Biochemist: A tryptophan stands out in the helical site on our target, a DUF3349 domain-containing protein from Pseudomonadota. The binder is a nanobody, and numbering is sequential along each chain.

The target sequence is: MGKKLSPEQNDLYKRVDEVLHYLWDPIGVSGVPEARDEYHSYLPVVFSMLIRDCPKNEISEYLVNIEVDSMGLPKNKINADSIADLLIQWKAKIFE

The starting nanobody is: EVQLVESGGGLVQAGGSLRLSCVASGIDANILYKAWYRQPPGNERDWVATIAEDFTLYADSVKGRFTVSRDNAKNTLYLQMNSLEPEDTATYYCWDLRNKIWGQGTLVTVSS

Here is the predicted structure of the unmutated complex.
């Protein structure tokens, strides 16, 4: 019932989860097992943006908005851009 | 602490080649999930290439001309740049996606 994703979509979903937790990780919780789900509410949105081929700047702005509006952090556009680049690269690699 | 040091930039004629290096140092330094970016004069930084564990990705503008390689024993990432063009003129930066650290950059100038 819950798995309607293609193999490529499922692989991308897992990769987005890992990127958000280990690489984006704006509040620094990657070493805390109890926080593994900290970014799970953003995961479906990022995944959807990648599937819809949203441009890099839209993905980056979404991440920046979370940093500022949800987490109260200073925006980190350079990091958010690098994470958006990586996510797009992973999508392209997985779906080639 | 993790540090990145780029080197190998310089002046080169169009059609020429350069090899840039990025040495990662410090406790837990590694070369996984690094990227090359470049900043042309008066412009923003642009993505060039990314090395991950099992693959390397390139911007369309450099595919076929630039190659990323690594030497794990030296914690060194390389960018081989061939068939250089004046539009490749930029300061080239190494970026660590995990540690969120830039190198100081190395300037590449391609003259016609």
């Amino acid at each position: 019932m819950g798995k309607k994703l293609s193999p490529e979509q499922n692989d991308l979903y897992k990769r987005v989860d890992e990127v958000l937790h280990y690489l984006w990780d704006p509040i620094g919780v990657s070493g805390v097992p109890e926080a593994r789900d900290e970014y799970h509410s953003y995961l479906p949105v990022v995944f959807s943006m990648l599937i819809r081929d949203c441009p890099k700047n839209e993905i980056s702005e979404y991440l920046v908005n979370i940093e500022v509006d949800s987490m109260g952090l200073p925006k980190n556009k350079i990091n958010a851009d690098s994470i958006a680049d990586l996510l797009i690269q992973w999508k392209a690699k997985i779906f080639e | 602490e993790v540090q990145l040091v780029e080197s190998g930039g310089g002046l080169v004629q169009a059609g020429g080649s350069l090899r840039l290096s990025c040495v990662a140092s410090g406790i837990d330094a590694n070369i996984l999930y690094k990227a090359w970016y470049r900043q042309p004069p008066g412009n923003e930084r642009d993505w060039v290439a990314t090395i991950a564990e099992d693959f390397t990705l390139y911007a369309d503008s450099v595919k076929g001309r630039f190659t990323v390689s690594r030497d794990n024993a030296k914690n060194t990432l390389y960018l081989q740049m061939n068939s250089l063009e004046p539009e490749d003129t930029a300061t080239y930066y190494c970026w660590d996606l995990r540690n969120k650290i830039w190198g100081q950059g190395t300037l590449v100038t391609v003259s016609s």

How are changes judged?

Structural biologist: Each trial is compared with the incumbent, the best design so far. Structures and outcomes alike are computed, so better and worse reflect predicted interface scores, with no affinity measured.

Biochemist: Start with p.Phe55Tyr in the binder's CDR2.

Structural biologist: Phe55 rests against the target's Trp90 and Lys93. The change is predicted to be harmless, with no real gain, so the incumbent stays. Tyrosine keeps both partners, and its hydroxyl seems to add little.

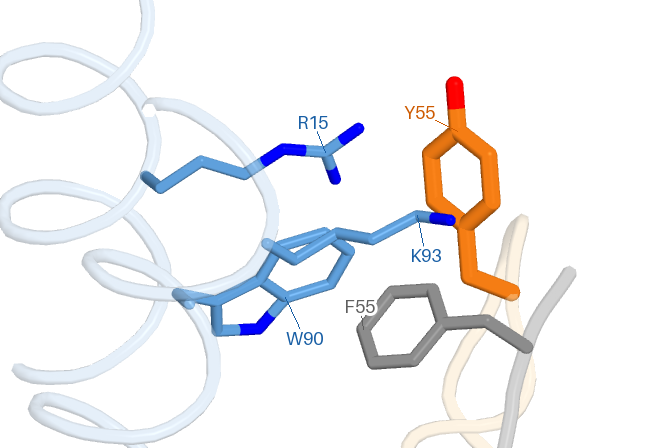
The p.Phe55Tyr change, with the old side chain in gray, the new one in orange and target Arg15, Trp90 and Lys93 in blue. Here and below, any dashes link polar atoms that lie close in one sampled model; some don't hold up in repeat predictions, and the text doesn't count them.

Biochemist: What about p.Tyr33His in CDR1?

Structural biologist: Tyr33 lies against the target's Leu23 and Leu86. The variant ranks lower and has no reliable docking position. A smaller, more polar ring probably suits those leucines less well.

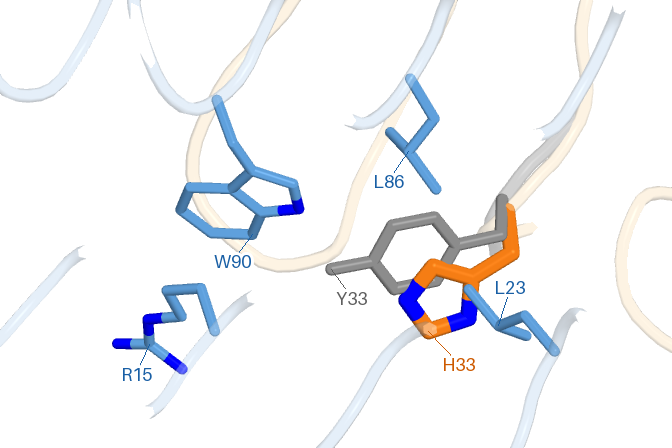
The p.Tyr33His change with target Arg15, Leu23, Leu86 and Trp90.

Biochemist: And p.Tyr33Val/p.Lys100Arg?

Structural biologist: Tyr33 covers those leucines, while Lys100 in CDR3 hydrogen-bonds to the target's Leu23 backbone and to Asn79, which it also leans on. The pair is inferior by the score. Its placement is uncertain, and either valine's short reach or arginine's broader tip could be responsible.

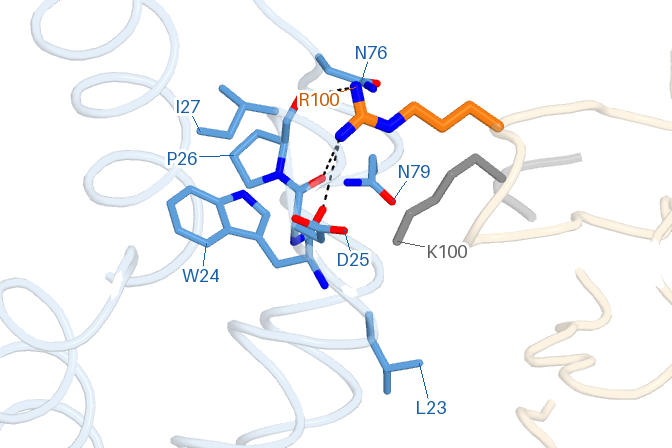
The p.Lys100Arg change with nearby target residues, including Leu23, Trp24 and Asn79.

Biochemist: How does p.Tyr33Leu/p.Thr50Ser fare?

Structural biologist: Besides Tyr33, this replaces CDR2's Thr50, which hydrogen-bonds to the target's Gln89. It is predicted to be harmful, and no trustworthy complex emerges. Serine retains a hydroxyl, so I suspect lost packing, but I cannot separate the two changes.

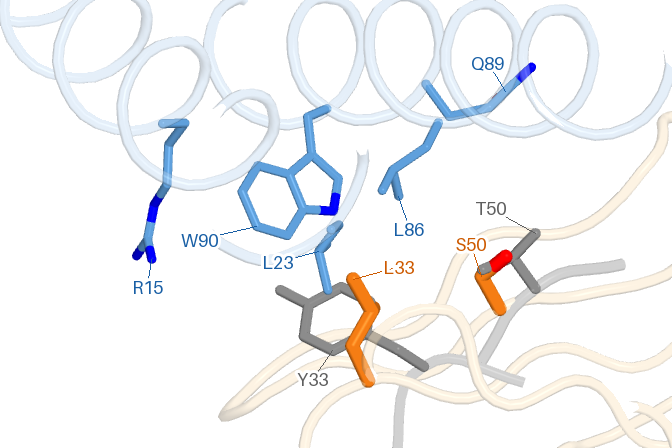
The p.Tyr33Leu/p.Thr50Ser changes with target Leu23, Leu86, Gln89 and Trp90.

Biochemist: Suppose we take p.Phe55Asp.

Structural biologist: That removes the ring lying on the target's Trp90 and Lys93. The design is superior by the score and becomes the incumbent. Asp55 touches only Trp90, so the contacts don't explain the gain. A negative charge may suit a neighborhood containing the target's Arg15 and Lys93.

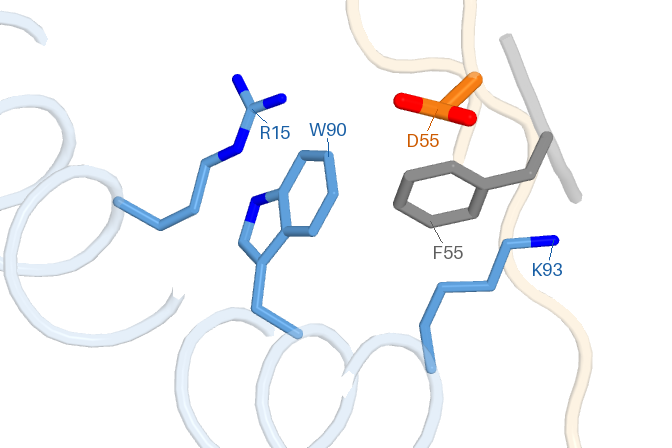
The p.Phe55Asp change with target Arg15, Trp90 and Lys93.

Biochemist: With Asp55 carried forward, what does p.Leu97Lys do?

Structural biologist: Leu97, in CDR3, sits against the target's Ser82. This variant ranks far lower and cannot be placed with confidence. Putting a charge near the target's hydrophobic Ile83 and Leu86 may cost it water without supplying a good partner.

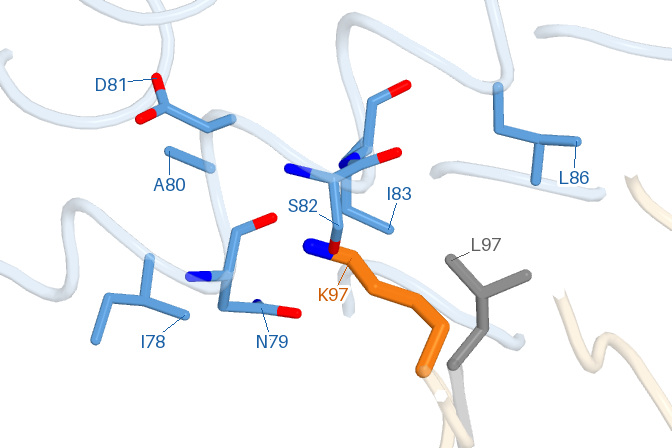
The p.Leu97Lys variant laid onto the earlier design's pose, with target residues including Ser82, Ile83 and Leu86.

Biochemist: Consider p.Thr56Tyr in CDR2.

Structural biologist: Thr56 only grazes the target's Lys93. The ranking is essentially level, and the incumbent stands. Tyrosine also just brushes Lys93, while the binder's Leu97 leaves target Ser82. The ring presumably finds little surface to cover.

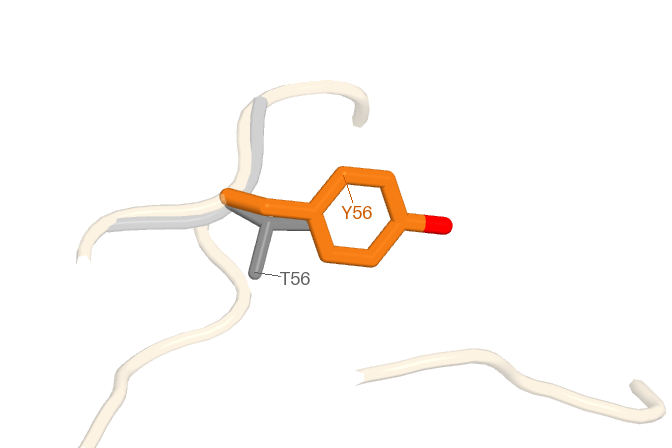
The p.Thr56Tyr change, with no target residue close enough to be drawn.

Biochemist: What happens with p.Ala52Gln, in the same loop?

Structural biologist: Ala52 nestles against the target's Trp90. The change is predicted to be harmful. Glutamine keeps that contact and adds a hydrogen bond to Trp90, but the binder loses Thr50's bond to Gln89 and Leu97's contact with Ser82. Accommodating the amide may disturb more than its bond repays.

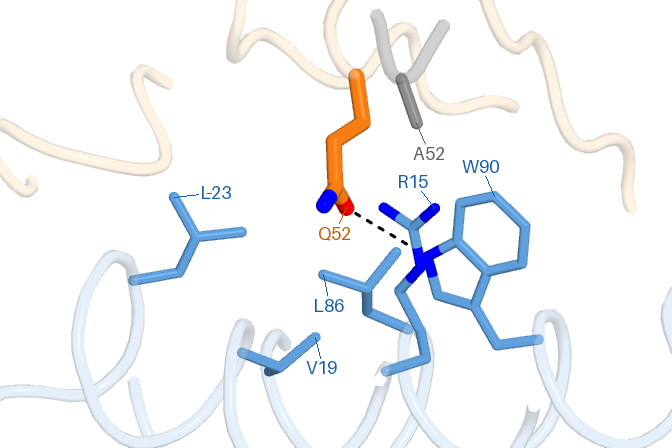
The p.Ala52Gln change with target Val19, Leu23, Leu86 and Trp90.

Biochemist: And p.Ala52Ser/p.Leu57Thr?

Structural biologist: Ala52 touches the target's Trp90, and Leu57, also in CDR2, spans Gln89, Trp90 and Lys93. The pair is greatly inferior by the score, with no dependable binding arrangement. Small polar side chains may cover the tryptophan poorly, though neither can be blamed alone.

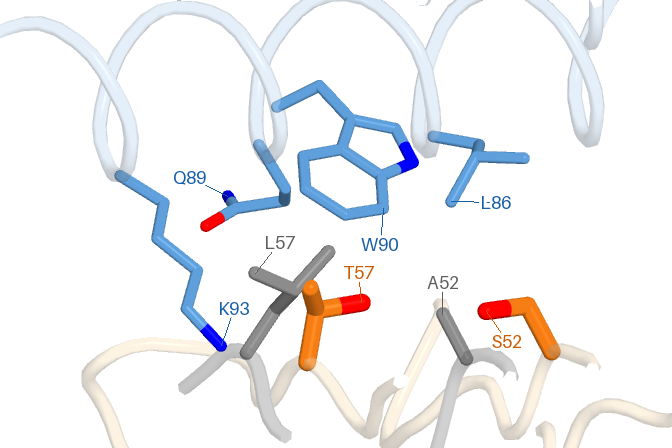
The p.Ala52Ser/p.Leu57Thr changes with target Leu86, Gln89, Trp90 and Lys93.

Biochemist: What about p.Ala52Tyr?

Structural biologist: Again we replace the methyl group against the target's Trp90. The design ranks far higher and takes over as incumbent. Tyr52 contacts the target's Val19, Leu23, Leu86 and Trp90 and hydrogen-bonds to Glu18, although binder Leu97 lets go of Ser82. The ring apparently fills a hydrophobic hollow that alanine and glutamine leave largely empty, while its hydroxyl reaches a polar partner.

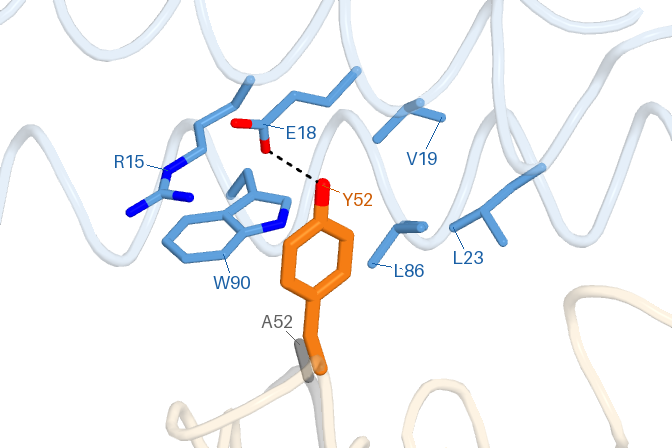
The p.Ala52Tyr change with target Glu18, Val19, Leu23, Leu86 and Trp90.

Biochemist: Keeping Tyr52 and Asp55, how does p.Leu97Arg/p.Lys100Gly compare?

Structural biologist: Leu97 now meets the target's Leu86, and Lys100 still bonds to Asn79 and the Leu23 backbone. The pair is predicted to be very harmful, and the docking is uncertain. Arginine brings charge to a hydrophobic contact, and glycine cannot make lysine's side-chain bonds. Either could account for it.

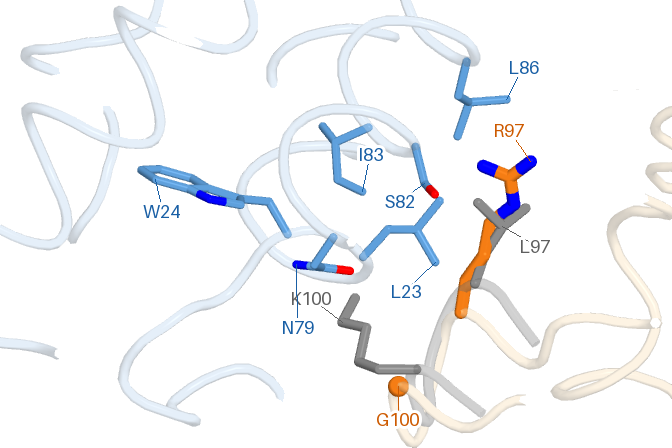
The p.Leu97Arg/p.Lys100Gly changes with target Leu23, Asn79, Ser82 and Leu86.

Biochemist: Take p.Thr50Val/p.Asp55Met.

Structural biologist: Thr50 bonds to the target's Gln89. In this incumbent, Asp55 forms a salt bridge with target Arg15 as well as touching Trp90. The variant ranks much lower. Val50 meets Leu86, Met55 lies along Trp90 and Lys93, and binder Leu97 returns to Ser82. The added packing seems a poor trade for the hydrogen bond and salt bridge, though their shares are unknown.

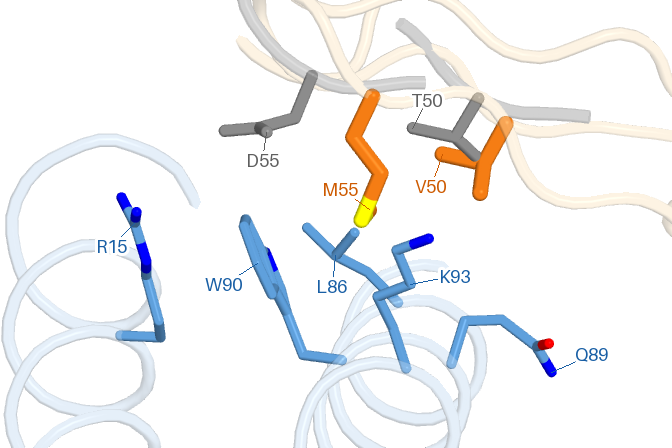
The p.Thr50Val/p.Asp55Met changes with target Arg15, Leu86, Gln89, Trp90 and Lys93.

Biochemist: What does p.Tyr33Ala do?

Structural biologist: Tyr33 now rests on the target's Leu23. By the score, alanine is far inferior. It still touches Leu23, and binder Leu97 regains Ser82, but Tyr52 loses the target's Val19 and Leu86. I infer that the ring at position 33 helps seat Tyr52.

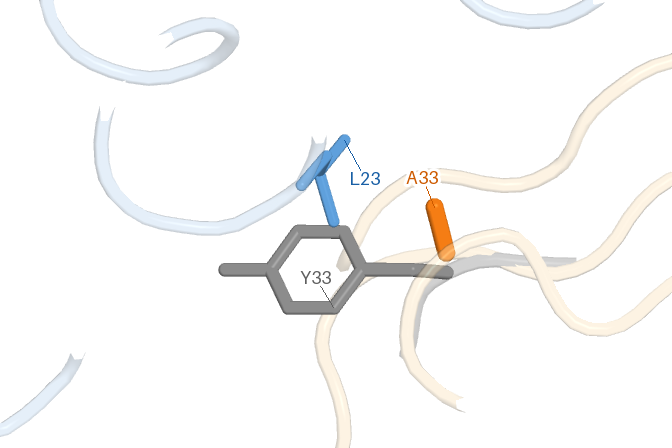
The p.Tyr33Ala change with target Leu23.

Biochemist: And p.Tyr33Leu, on its own?

Structural biologist: It replaces the same ring on the target's Leu23, and it ranks lower. Leucine hardly reaches Leu23, and binder Tyr52 loses Val19.

Biochemist: Hold that one until we have covered p.Thr50Met/p.Lys100Phe.

Structural biologist: Thr50 bonds to the target's Gln89, and Lys100 to Asn79 and the Leu23 backbone. The pair is predicted to be strongly harmful, with no credible placement. Neither hydrophobic replacement can reproduce those bonds, which is a plausible cause.

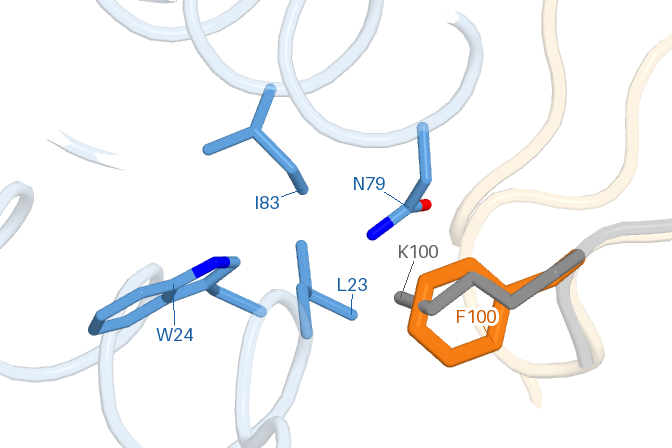
The p.Lys100Phe change with target Leu23, Trp24, Asn79 and Ile83.

Biochemist: Now p.Tyr33Leu.

Structural biologist: Tyr33's ring lies on the target's Leu23, and the leucine variant is inferior by the score. With the Leu23 contact faint and binder Tyr52 off Val19, hydrophobicity alone seems insufficient. A broad, flat ring probably supports this patch better.

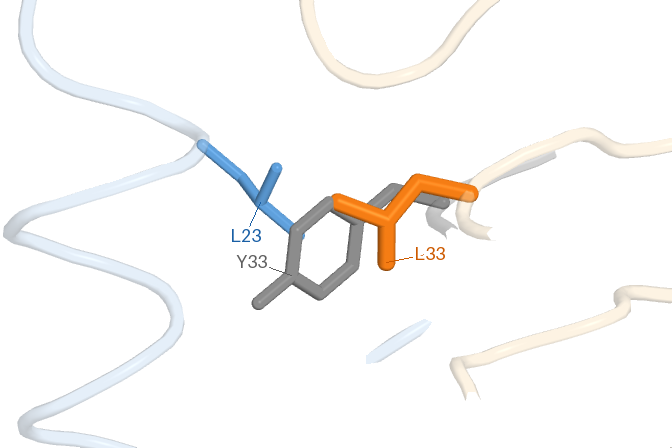
The p.Tyr33Leu change with target Leu23.

Biochemist: How about p.Thr56Met/p.Leu57Lys?

Structural biologist: Thr56's backbone now hydrogen-bonds to the target's Lys93, and Leu57 covers Gln89, Trp90 and Lys93. The variant ranks far lower. Met56 makes no lasting contact, Lys57 retains only Gln89, and binder Tyr52 loses Val19. A positive charge near Lys93 may push the loop away, but methionine could contribute too.

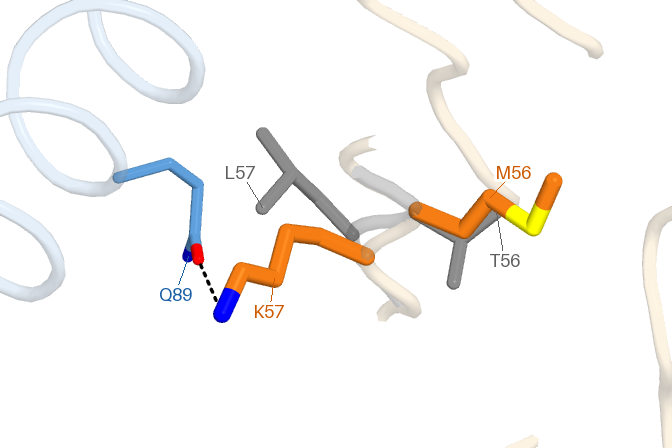
The p.Thr56Met/p.Leu57Lys changes with target Gln89, the old binder laid onto the new pose.

Biochemist: What of p.Tyr33Phe/p.Leu57Phe?

Structural biologist: Tyr33 touches the target's Leu23, and Leu57 touches Gln89, Trp90 and Lys93. Together the changes are predicted to be helpful, giving a new incumbent. Both phenylalanines keep those partners, and binder Asp55 gains contact with Lys93. Position 33 retains its ring and position 57 may fit more snugly, but this trial cannot divide the credit.

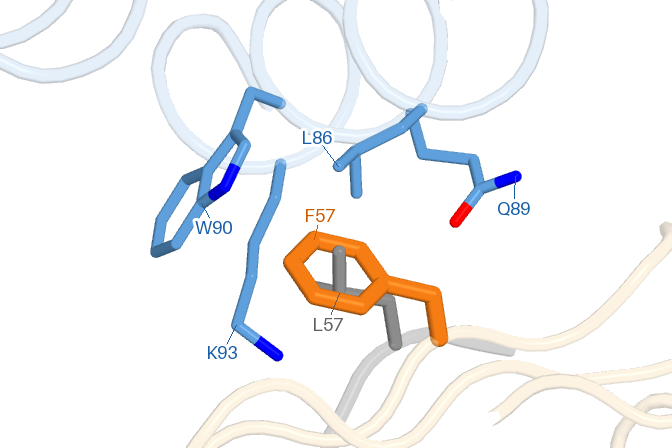
The p.Leu57Phe change with target Leu86, Gln89, Trp90 and Lys93.

Biochemist: From that design, what does p.Phe57Leu show?

Structural biologist: Phe57 lies across the target's Gln89, Trp90 and Lys93. The reversal is inferior by the score. Leucine reaches the same residues, but binder Asp55 and the Thr56 backbone both lose Lys93. This isolates a benefit from Phe57, perhaps in holding the loop against the helix. Whether Phe33 helps remains open.

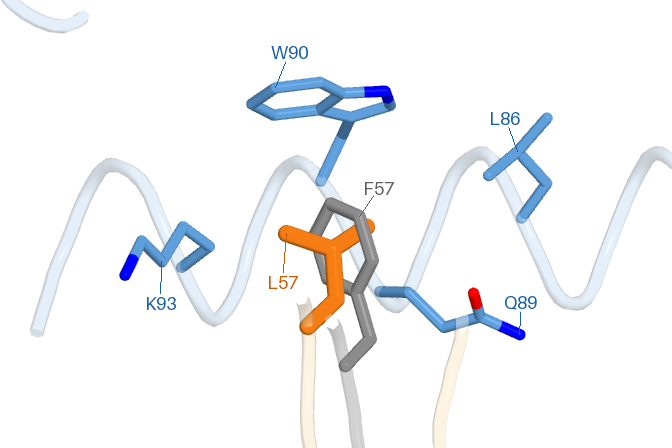
The p.Phe57Leu change with target Leu86, Gln89, Trp90 and Lys93.

Biochemist: And p.Tyr52Leu/p.Phe57Trp?

Structural biologist: Tyr52 occupies the target's hydrophobic hollow and bonds to Glu18, while Phe57 covers Gln89, Trp90 and Lys93. The pair ranks much lower and yields no convincing complex. Leucine cannot bond to Glu18 and tryptophan may be too bulky, but their effects are not separated.

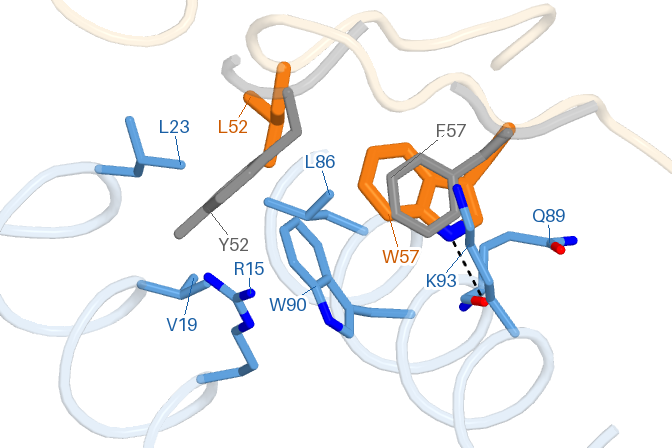
The p.Tyr52Leu/p.Phe57Trp changes with target residues including Val19, Leu23, Gln89 and Trp90.

Biochemist: Which design is best overall?

Structural biologist: The one carrying p.Tyr33Phe/p.Ala52Tyr/p.Phe55Asp/p.Leu57Phe. It ranks far higher than the start and has a confidently predicted interface, though real binding is unknown.

Its sequence is: EVQLVESGGGLVQAGGSLRLSCVASGIDANILFKAWYRQPPGNERDWVATIYEDDTFYADSVKGRFTVSRDNAKNTLYLQMNSLEPEDTATYYCWDLRNKIWGQGTLVTVSS

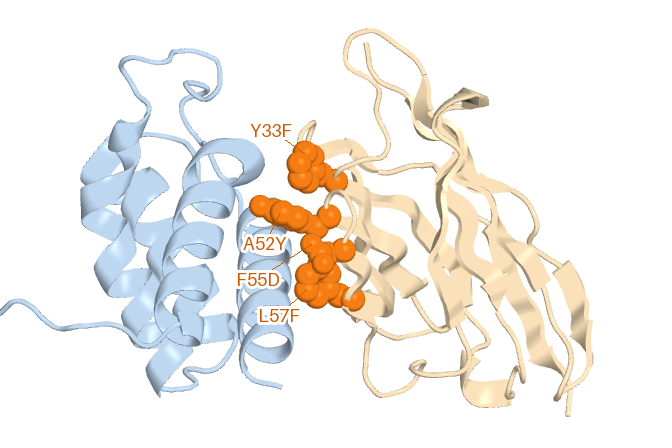
The whole final complex, with the target in pale blue, the binder in pale orange and side chains that differ from the start as orange spheres.

Biochemist: So what does this target want from a binder?

Structural biologist: The predictions favor aromatic rings over its hydrophobic patch. Binder Tyr52 fills the space among target Val19, Leu23, Leu86 and Trp90 while bonding to Glu18. Phenylalanine or tyrosine at binder position 33 covers Leu23, and Phe57 lies across Gln89, Trp90 and Lys93.

Around these they favor polar groups. Aspartate suits binder position 55, although its salt bridge to Arg15 is absent from the final model. Binder Thr50 bonds to Gln89, and Lys100 to Asn79 and the Leu23 backbone. Both look worth keeping, though they change only in paired trials. The binder's untested Tyr37, Trp47, Trp95, Arg98 and Trp102 complete the interface, meeting target Asp85, Gln89, Ser82, Leu23 and Ile78.

The predictions argue against small or aliphatic side chains or histidine at binder position 33, glutamine at 52 and positive charge at 97, where leucine finally rests on Leu23. More tentatively, they also disfavor polar or charged side chains at 57 and trading the polar contacts at 50, 55 and 100 for hydrophobic bulk.